The site on this universal stress protein from Archaeoglobus posed a problem of mixed chemistry. A helix displayed alanine, valine, leucine and isoleucine side chains, with lysines and acidic residues along its edge and in the neighboring loops. A binder had to cover the nonpolar patch while accommodating the charges around it.

The target sequence was: MAIVCALDTKMWEKLVNFAVEEAKIRNEKLYFVHCIEVPKLGQMAVEDALEEVGEKIGRKVLEESANIAKAKGVEFETVLSKRKDVARFILEFADTVNASLIVVGTTKKTKTGKILFGSVAQEVILNARQPVVCLK

The starting design, a helical minibinder of 74 residues, was: GSEEYLFAVLKVLVLGDPNDPAFQFVFQRLKALFGRIKDKEFVKEVEKFLKEEMEDPEYRENARFILELLREAQ

Here is the predicted structure of the unmutated complex.
């Protein structure tokens, strides 16, 4: 059994701290998953460049997350995904690794208040077979 | 729609490395994106977002630079 922790770039430290403690309690392997989100802009060259920027940010987040898990003695693995359908990837990955828990963050801290949850978090909450913890 | 994806772009750029050629490529085109915004209330929302990001030391320099670009494009 494993825990899948879906990291974003703003809440990643809070998510990691929770997931590491949960993995210790459960004596389970922890997967840190980050998916590079690139909006459709109608300009593929810009989208590709934005993906490259996002990839570098994501690698740094995963590296720092790994350092925290390593310091706490938790068995872990990091996953960086370029899949366009982020929620679907998280759901499929959780099933593949036989996850007992999926940990996600909210997007409540988005600037305009037009969106309370990101479409990814909402889709994961609605469609996961596993328990989902949604941190604020 | 189009308003949501702009904020997704900005969230990446406030954390990106300004010395990265990929970042510079996107940043150069951001002025054109900003110049296409006709809704003045939306411009105020983008400015508010960027000012809020500037309160975080990690995002401050990039957010300030993006805010200056937004104002230049208006």
């Amino acid at each position: 059994m494993a825990i899948v922790c879906a990291l974003d770039t703003k809440m990643w430290e809070k998510l990691v701290n929770f997931a590491v403690e949960e993995a210790k309690i459960r004596n389970e392997k922890l997967y840190f998953v980050h998916c590079i989100e690139v909006p459709k802009l109608g300009q593929m060259a810009v989208e590709d460049a934005l993906e490259e920027v996002g990839e570098k940010i994501g690698r740094k987040v995963l590296e720092e997350s790994a350092n925290i898990a390593k310091a706490k003695g938790v068995e872990f693995e990091t996953v960086l995904s370029k899949r366009k359908d982020v929620a679907r990837f998280i759901l499929e990955f959780a099933d593949t690794v036989n996850a007992s828990l999926i940990v996600v963050g909210t997007t409540k801290k988005t600037k305009t208040g037009k969106i309370l949850f990101g479409s990814v978090a909402q889709e994961v909450i609605l469609n996961a077979r596993q328990p989902v913890v949604c941190l604020k | 729609g189009s308003e949501e994806y702009l904020f997704a772009v900005l969230k990446v750029l406030v954390l990106g490395d300004p010395n990265d050629p990929a970042f510079q490529f996107v940043f150069q085109r951001l002025k054109a994106l900003f110049g296409r915004i006709k809704d003045k209330e939306f411009v105020k929302e983008v400015e508010k977002f960027l000012k809020e990001e500037m309160e975080d030391p990690e995002y401050r320099e990039n957010a300030r630079f993006i805010l200056e670009l937004l104002r230049e494009a208006q």

All structures and outcomes here came from computation, and none was measured in an assay. Each mutant was built on the current lead, initially the starting design, and compared with it. Changed residues always belong to the binder.

The first mutant was V12→M + L15→W, both in helix 1. V12 had rested on target L50 and V53, and L15 on target T9 and I57. Predicted affinity fell sharply, and no reliable complex emerged. The longer methionine or the bulky indole may have overfilled the space, but their effects could not be separated.

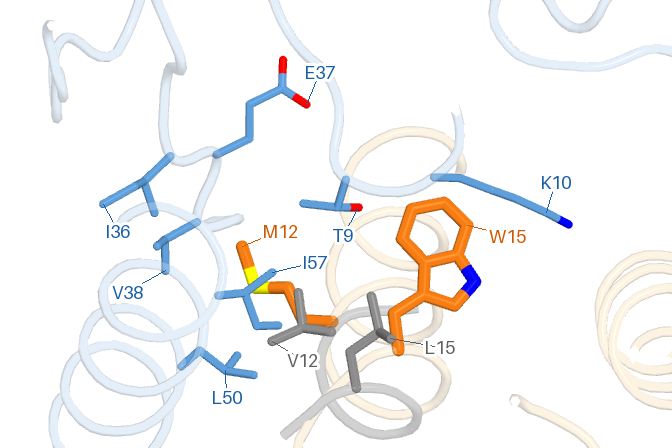
V12→M + L15→W near target T9, V38, L50 and I57, with old side chains in gray, new ones in orange and target residues in blue. Only one of the repeated predictions is pictured each time, with dashes for its possible hydrogen bonds; the text counts only contacts that most of the models share.

In E4→F + A22→Y, E4 had lacked a regular partner, while A22 in helix 2 had sat against target A49 and E52. This mutant ranked far lower, and its placement became uncertain. Crowding by tyrosine and an exposed phenylalanine were both possible causes.

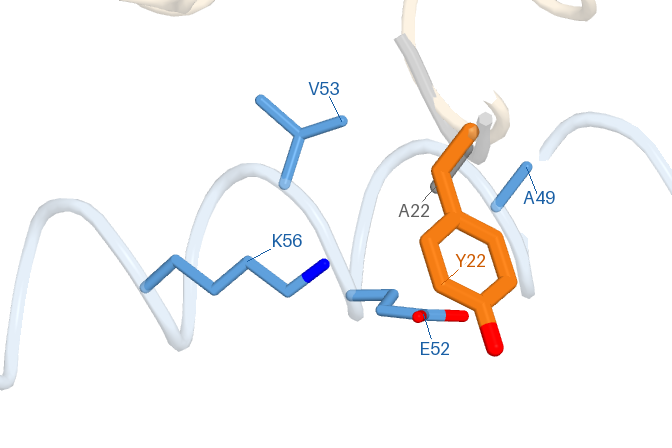
A22→Y laid onto the lead's pose, near target A49, E52, V53 and K56.

L13→M + D20→P + F49→M altered a residue that grazed target L50, a loop aspartate salt-bridged to target K56, and a helix 3 residue away from the interface, respectively. It scored far below the lead, with no dependable binding mode. Proline could not supply the salt bridge and would constrain the loop, though either methionine might also have contributed.

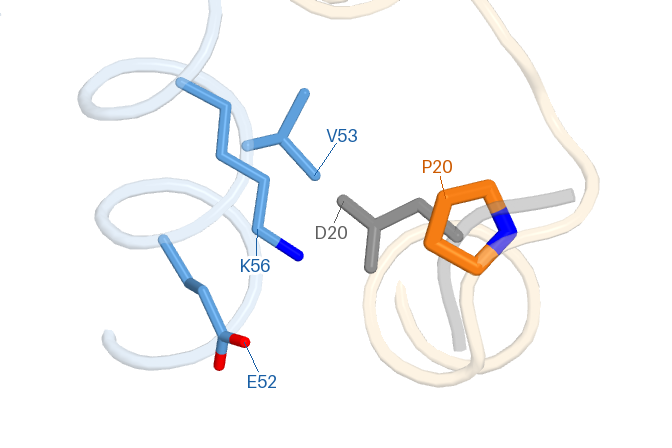
D20→P laid onto the lead's pose, near target E52, V53 and K56.

Next came R29→E + F49→I + E53→K. R29 had leaned on target V46, F49 had no lasting contact, and E53 had paired with target K10. The design was predicted to bind much worse and could not be placed reliably. A lysine facing K10 may have turned attraction into repulsion, while glutamate offered V46 a shorter side chain.

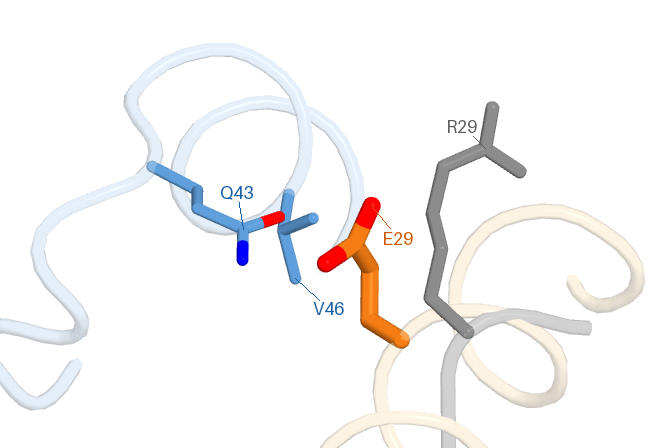
R29→E laid onto the lead's pose, near target Q43 and V46.

Of the residues changed in E3→Y + V9→M + F49→E, only V9 had engaged the target, at L41 and L50. The ranking was essentially unchanged, and the lead was retained. The binder settled differently, with M9 only brushing target V46 and L50 and binder Y5 leaving target P39. The contacts did not explain why this cost so little.

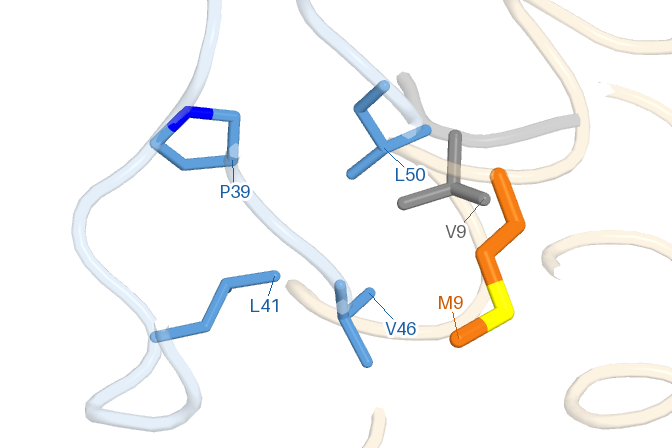
V9→M among target P39, L41, V46 and L50.

A22→F alone replaced the methyl group facing target A49 and E52. Predicted affinity dropped steeply, and no trustworthy complex was found. In this lead, the helices probably approached too closely to admit the ring.

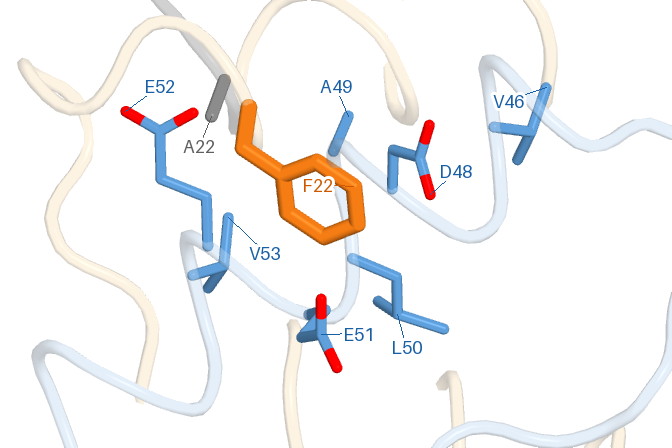
A22→F laid onto the lead's pose, near target A49, L50, E52 and V53.

L15→M exchanged the leucine lying against target T9 and I57. It scored about level with the lead and was not adopted. Methionine reached the same partners, suggesting that a flexible nonpolar side chain of similar size could do the same job.

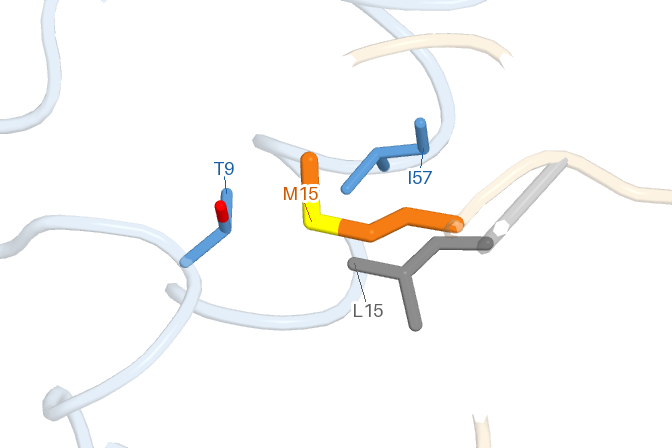
L15→M beside target T9 and I57.

A22→I put a branched side chain where alanine had met target A49 and E52. The mutant ranked much lower and lacked a convincing placement. Branching next to the backbone may have been hard to fit against the target helix.

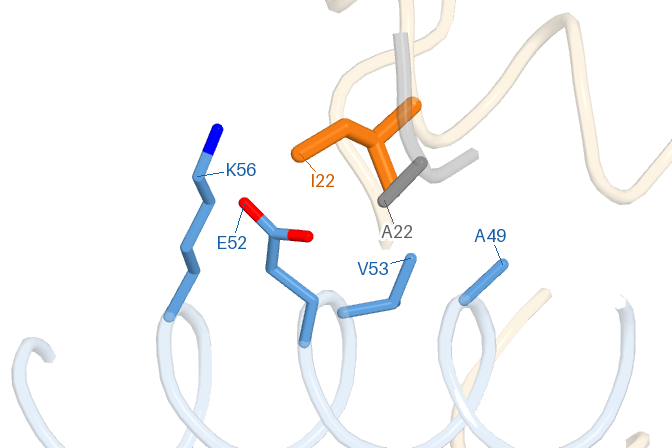
A22→I near target A49, E52, V53 and K56.

A8→G removed the helix 1 methyl group that touched target P39. Predicted affinity rose, making this the current lead. G8 only skimmed the proline. Glycine usually costs helix stability, but here the extra room may have let helix 1 sit more comfortably beside the target loop.

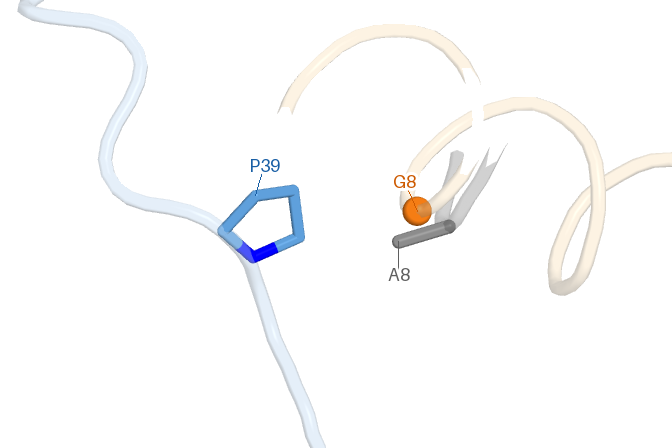
A8→G beside target P39.

E3→D + E4→A changed two glutamates near the binder's N-terminus, neither with a persistent partner. Predicted affinity held steady, and the lead stayed. The replacements also remained clear of the target, which probably explained the indifference.

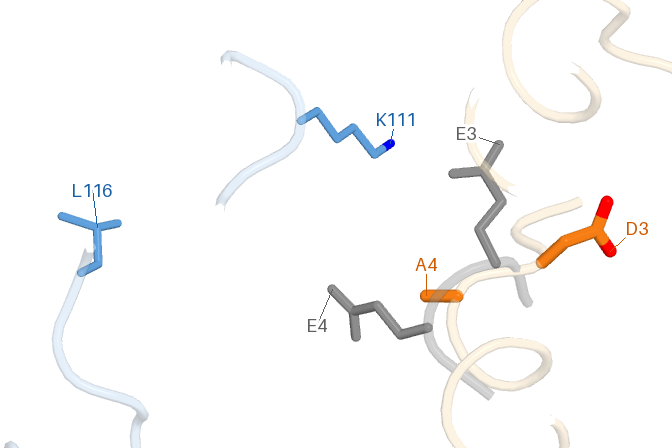
E3→D + E4→A with target K111 and L116.

In F7→I + D20→N, F7 had been outside the interface and D20 had paired with target K56. The design scored far below the lead, without a credible complex. Asparagine kept aspartate's approximate shape but lacked its charge, pointing toward the salt bridge. Removing F7 could also have disturbed the binder's fold.

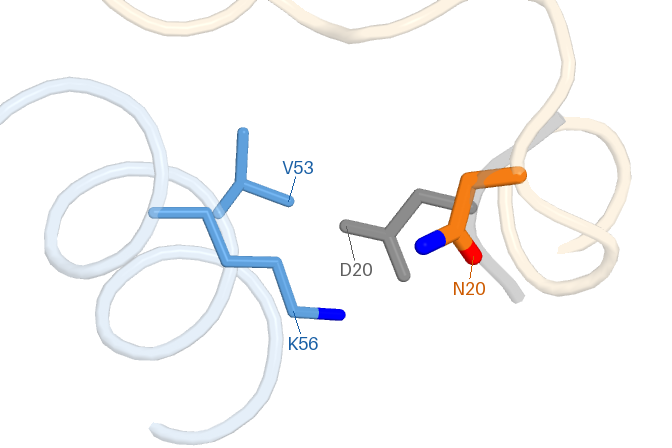
D20→N laid onto the lead's pose, near target V53 and K56.

E3→K + K11→R + L15→A combined changes at two noncontacting positions with shortening of the leucine on target T9 and I57. It was predicted to bind worse. A15 kept I57 but lost T9, and neither K3 nor R11 found a partner. Reduced packing or added positive charge might have mattered, but neither was isolated.

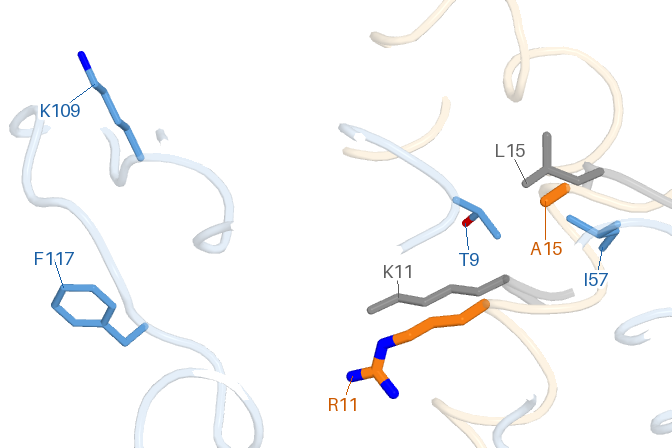
K11→R + L15→A with target T9, I57, K109 and F117.

K11→W + F25→L changed an unengaged lysine and the helix 2 ring that covered target A45, V46 and A49. Predicted affinity fell a long way. W11 reached target K10, but L25 retained only A49. Leucine seemed too small to span the shallow patch that phenylalanine had covered, although tryptophan may have shared the blame.

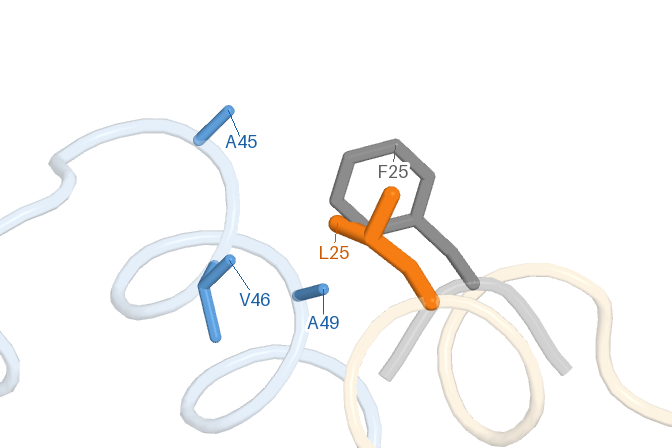
F25→L beside target A45, V46 and A49.

V9→F + R36→H replaced the valine on target L41 and L50 and an arginine that grazed target Q43. The mutant ranked lower. F9 traded L41 for P39 while keeping L50, and H36 made no regular contact. Binder E4 gained a hydrogen bond to target S119 and binder E52 a salt bridge to target K108, but these apparently did not offset the altered packing.

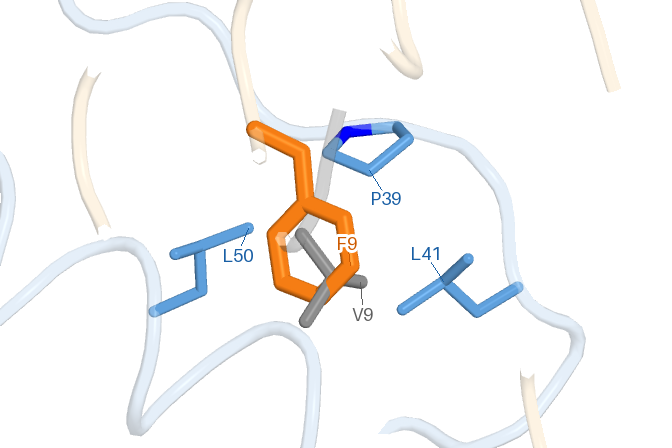
V9→F among target P39, L41 and L50.

In E4→S + D20→S + R36→F, the old residues had respectively no stable partner, the salt bridge to target K56, and a faint contact with target Q43. The design was predicted to bind far worse, and its position was unresolved. Serine could not replace aspartate's charge, a plausible cause that again came mixed with other changes.

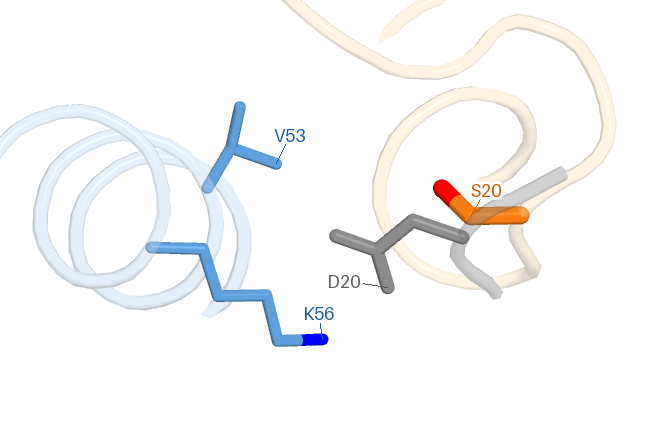
D20→S laid onto the lead's pose, near target V53 and K56.

V12→I + A22→Y enlarged the valine on target L50 and V53 and the alanine on target A49 and E52. It scored above the lead and replaced it. I12 kept its partners and also reached target V38, Y22 lay against A49 and E52, and binder D20 was no longer close to the like charge of target E52. Better filling by isoleucine or less repulsion may have helped. Tyrosine's earlier appearance had been alongside F4 and without G8 or I12, so room for a ring at position 22 seemed to depend on context.

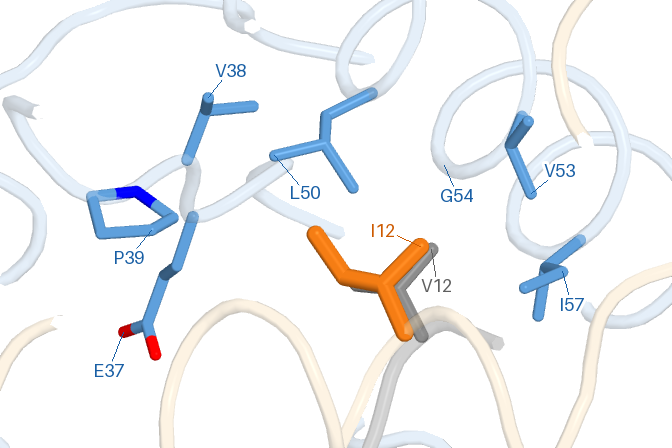
V12→I among target V38, L50, V53 and I57.

S2→K + L15→A + Y22→A changed a noncontacting serine, the leucine on target T9 and I57, and the tyrosine on target A49 and E52. Predicted affinity rose, and this became the current lead. K2 stayed unengaged, A15 touched I57, and A22 kept both partners. Binder K11, D56 and E58 gained salt bridges to target D8, K10 and K60, respectively, while binder E53 lost its bridge to K10. The smaller side chains may have allowed this rearrangement, though L15→A had also appeared in a lower-ranking mutant and could not be credited alone.

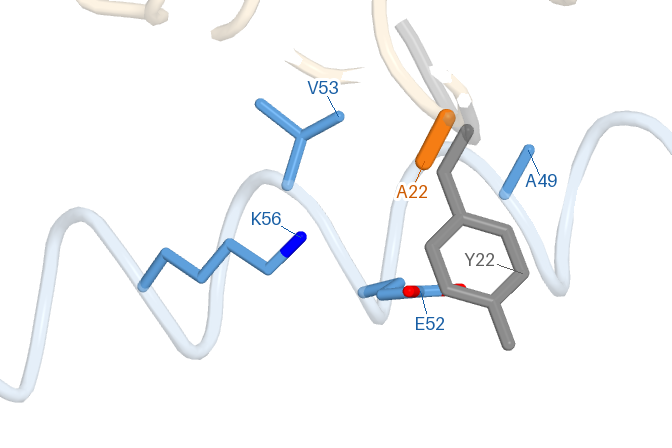
Y22→A near target A49, E52, V53 and K56.

A22→V added two methyl groups to the side chain facing target A49 and E52. The mutant ranked far lower. V22 kept those contacts and added target V53, but binder V26 lost target V46. As with isoleucine, branching near the backbone may have wedged helix 2 away from the target.

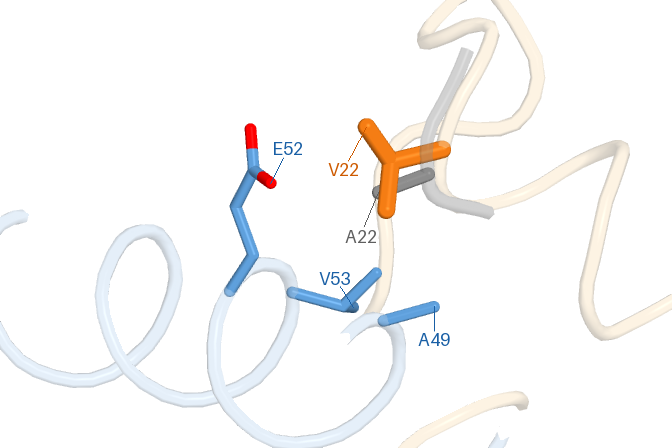
A22→V beside target A49, E52 and V53.

I12→A + D20→K + F25→E changed the residues that met target L50 and V53, K56, and the A45, V46 and A49 patch, respectively. It scored far below the lead and yielded no reliable complex. Each change had a plausible cost: alanine reduced nonpolar contact, lysine faced another lysine, and glutamate brought charge onto a hydrophobic surface.

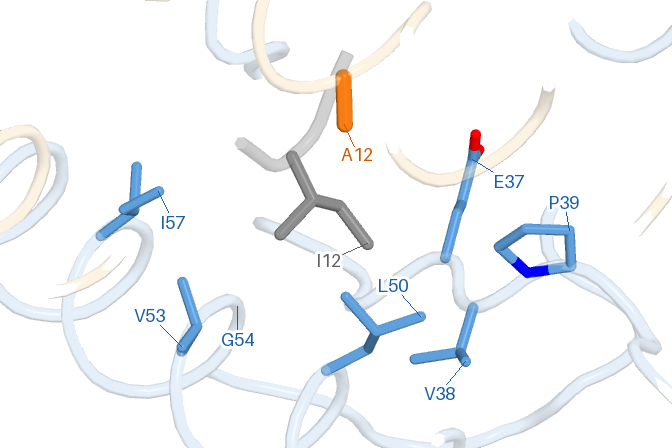
I12→A among target V38, L50, V53 and I57.

The best design carried S2→K + A8→G + V12→I + L15→A. It had a confidently modelled interface and was predicted to bind far better than the start.

Its sequence was: GKEEYLFGVLKILVAGDPNDPAFQFVFQRLKALFGRIKDKEFVKEVEKFLKEEMEDPEYRENARFILELLREAQ

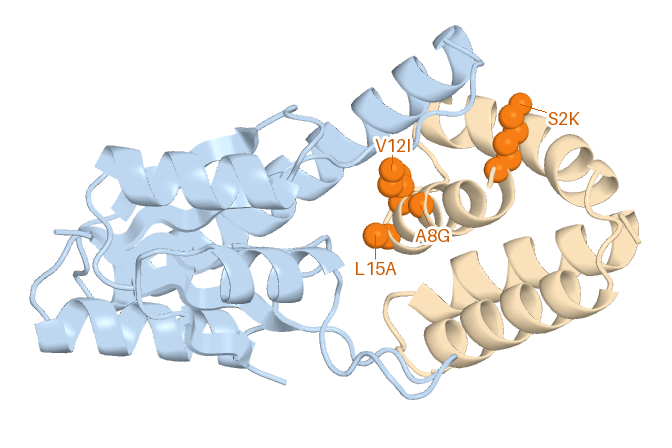
The final complex, with the target in pale blue, the binder in pale orange and side chains differing from the start as orange spheres.

Overall, the predictions favored a closely fitted nonpolar center. Binder V9 and I12 covered target L41, L50 and V53, while the F25 ring and V26 covered target A45, V46, A49 and L50. Near target P39, which binder Y5 touched, glycine was preferred to alanine at position 8. Position 15 accepted leucine, methionine or, in the right company, alanine against target I57. Alanine was the safest choice at position 22, where valine, isoleucine and phenylalanine each ranked far lower and tyrosine was accommodated only in one combination.

Around that center, the predictions favored complementary charges: binder D20 with target K56, K11 with target D8, D56 and E58 with target K10, E58 also with target K60, and E45 with target K111. Every mutant lacking D20 or F25 ranked far lower, although none changed either residue alone. The modelled results argued against giving up that acid or that ring, branching at position 22, or adding bulk on the assumption that more contact would help.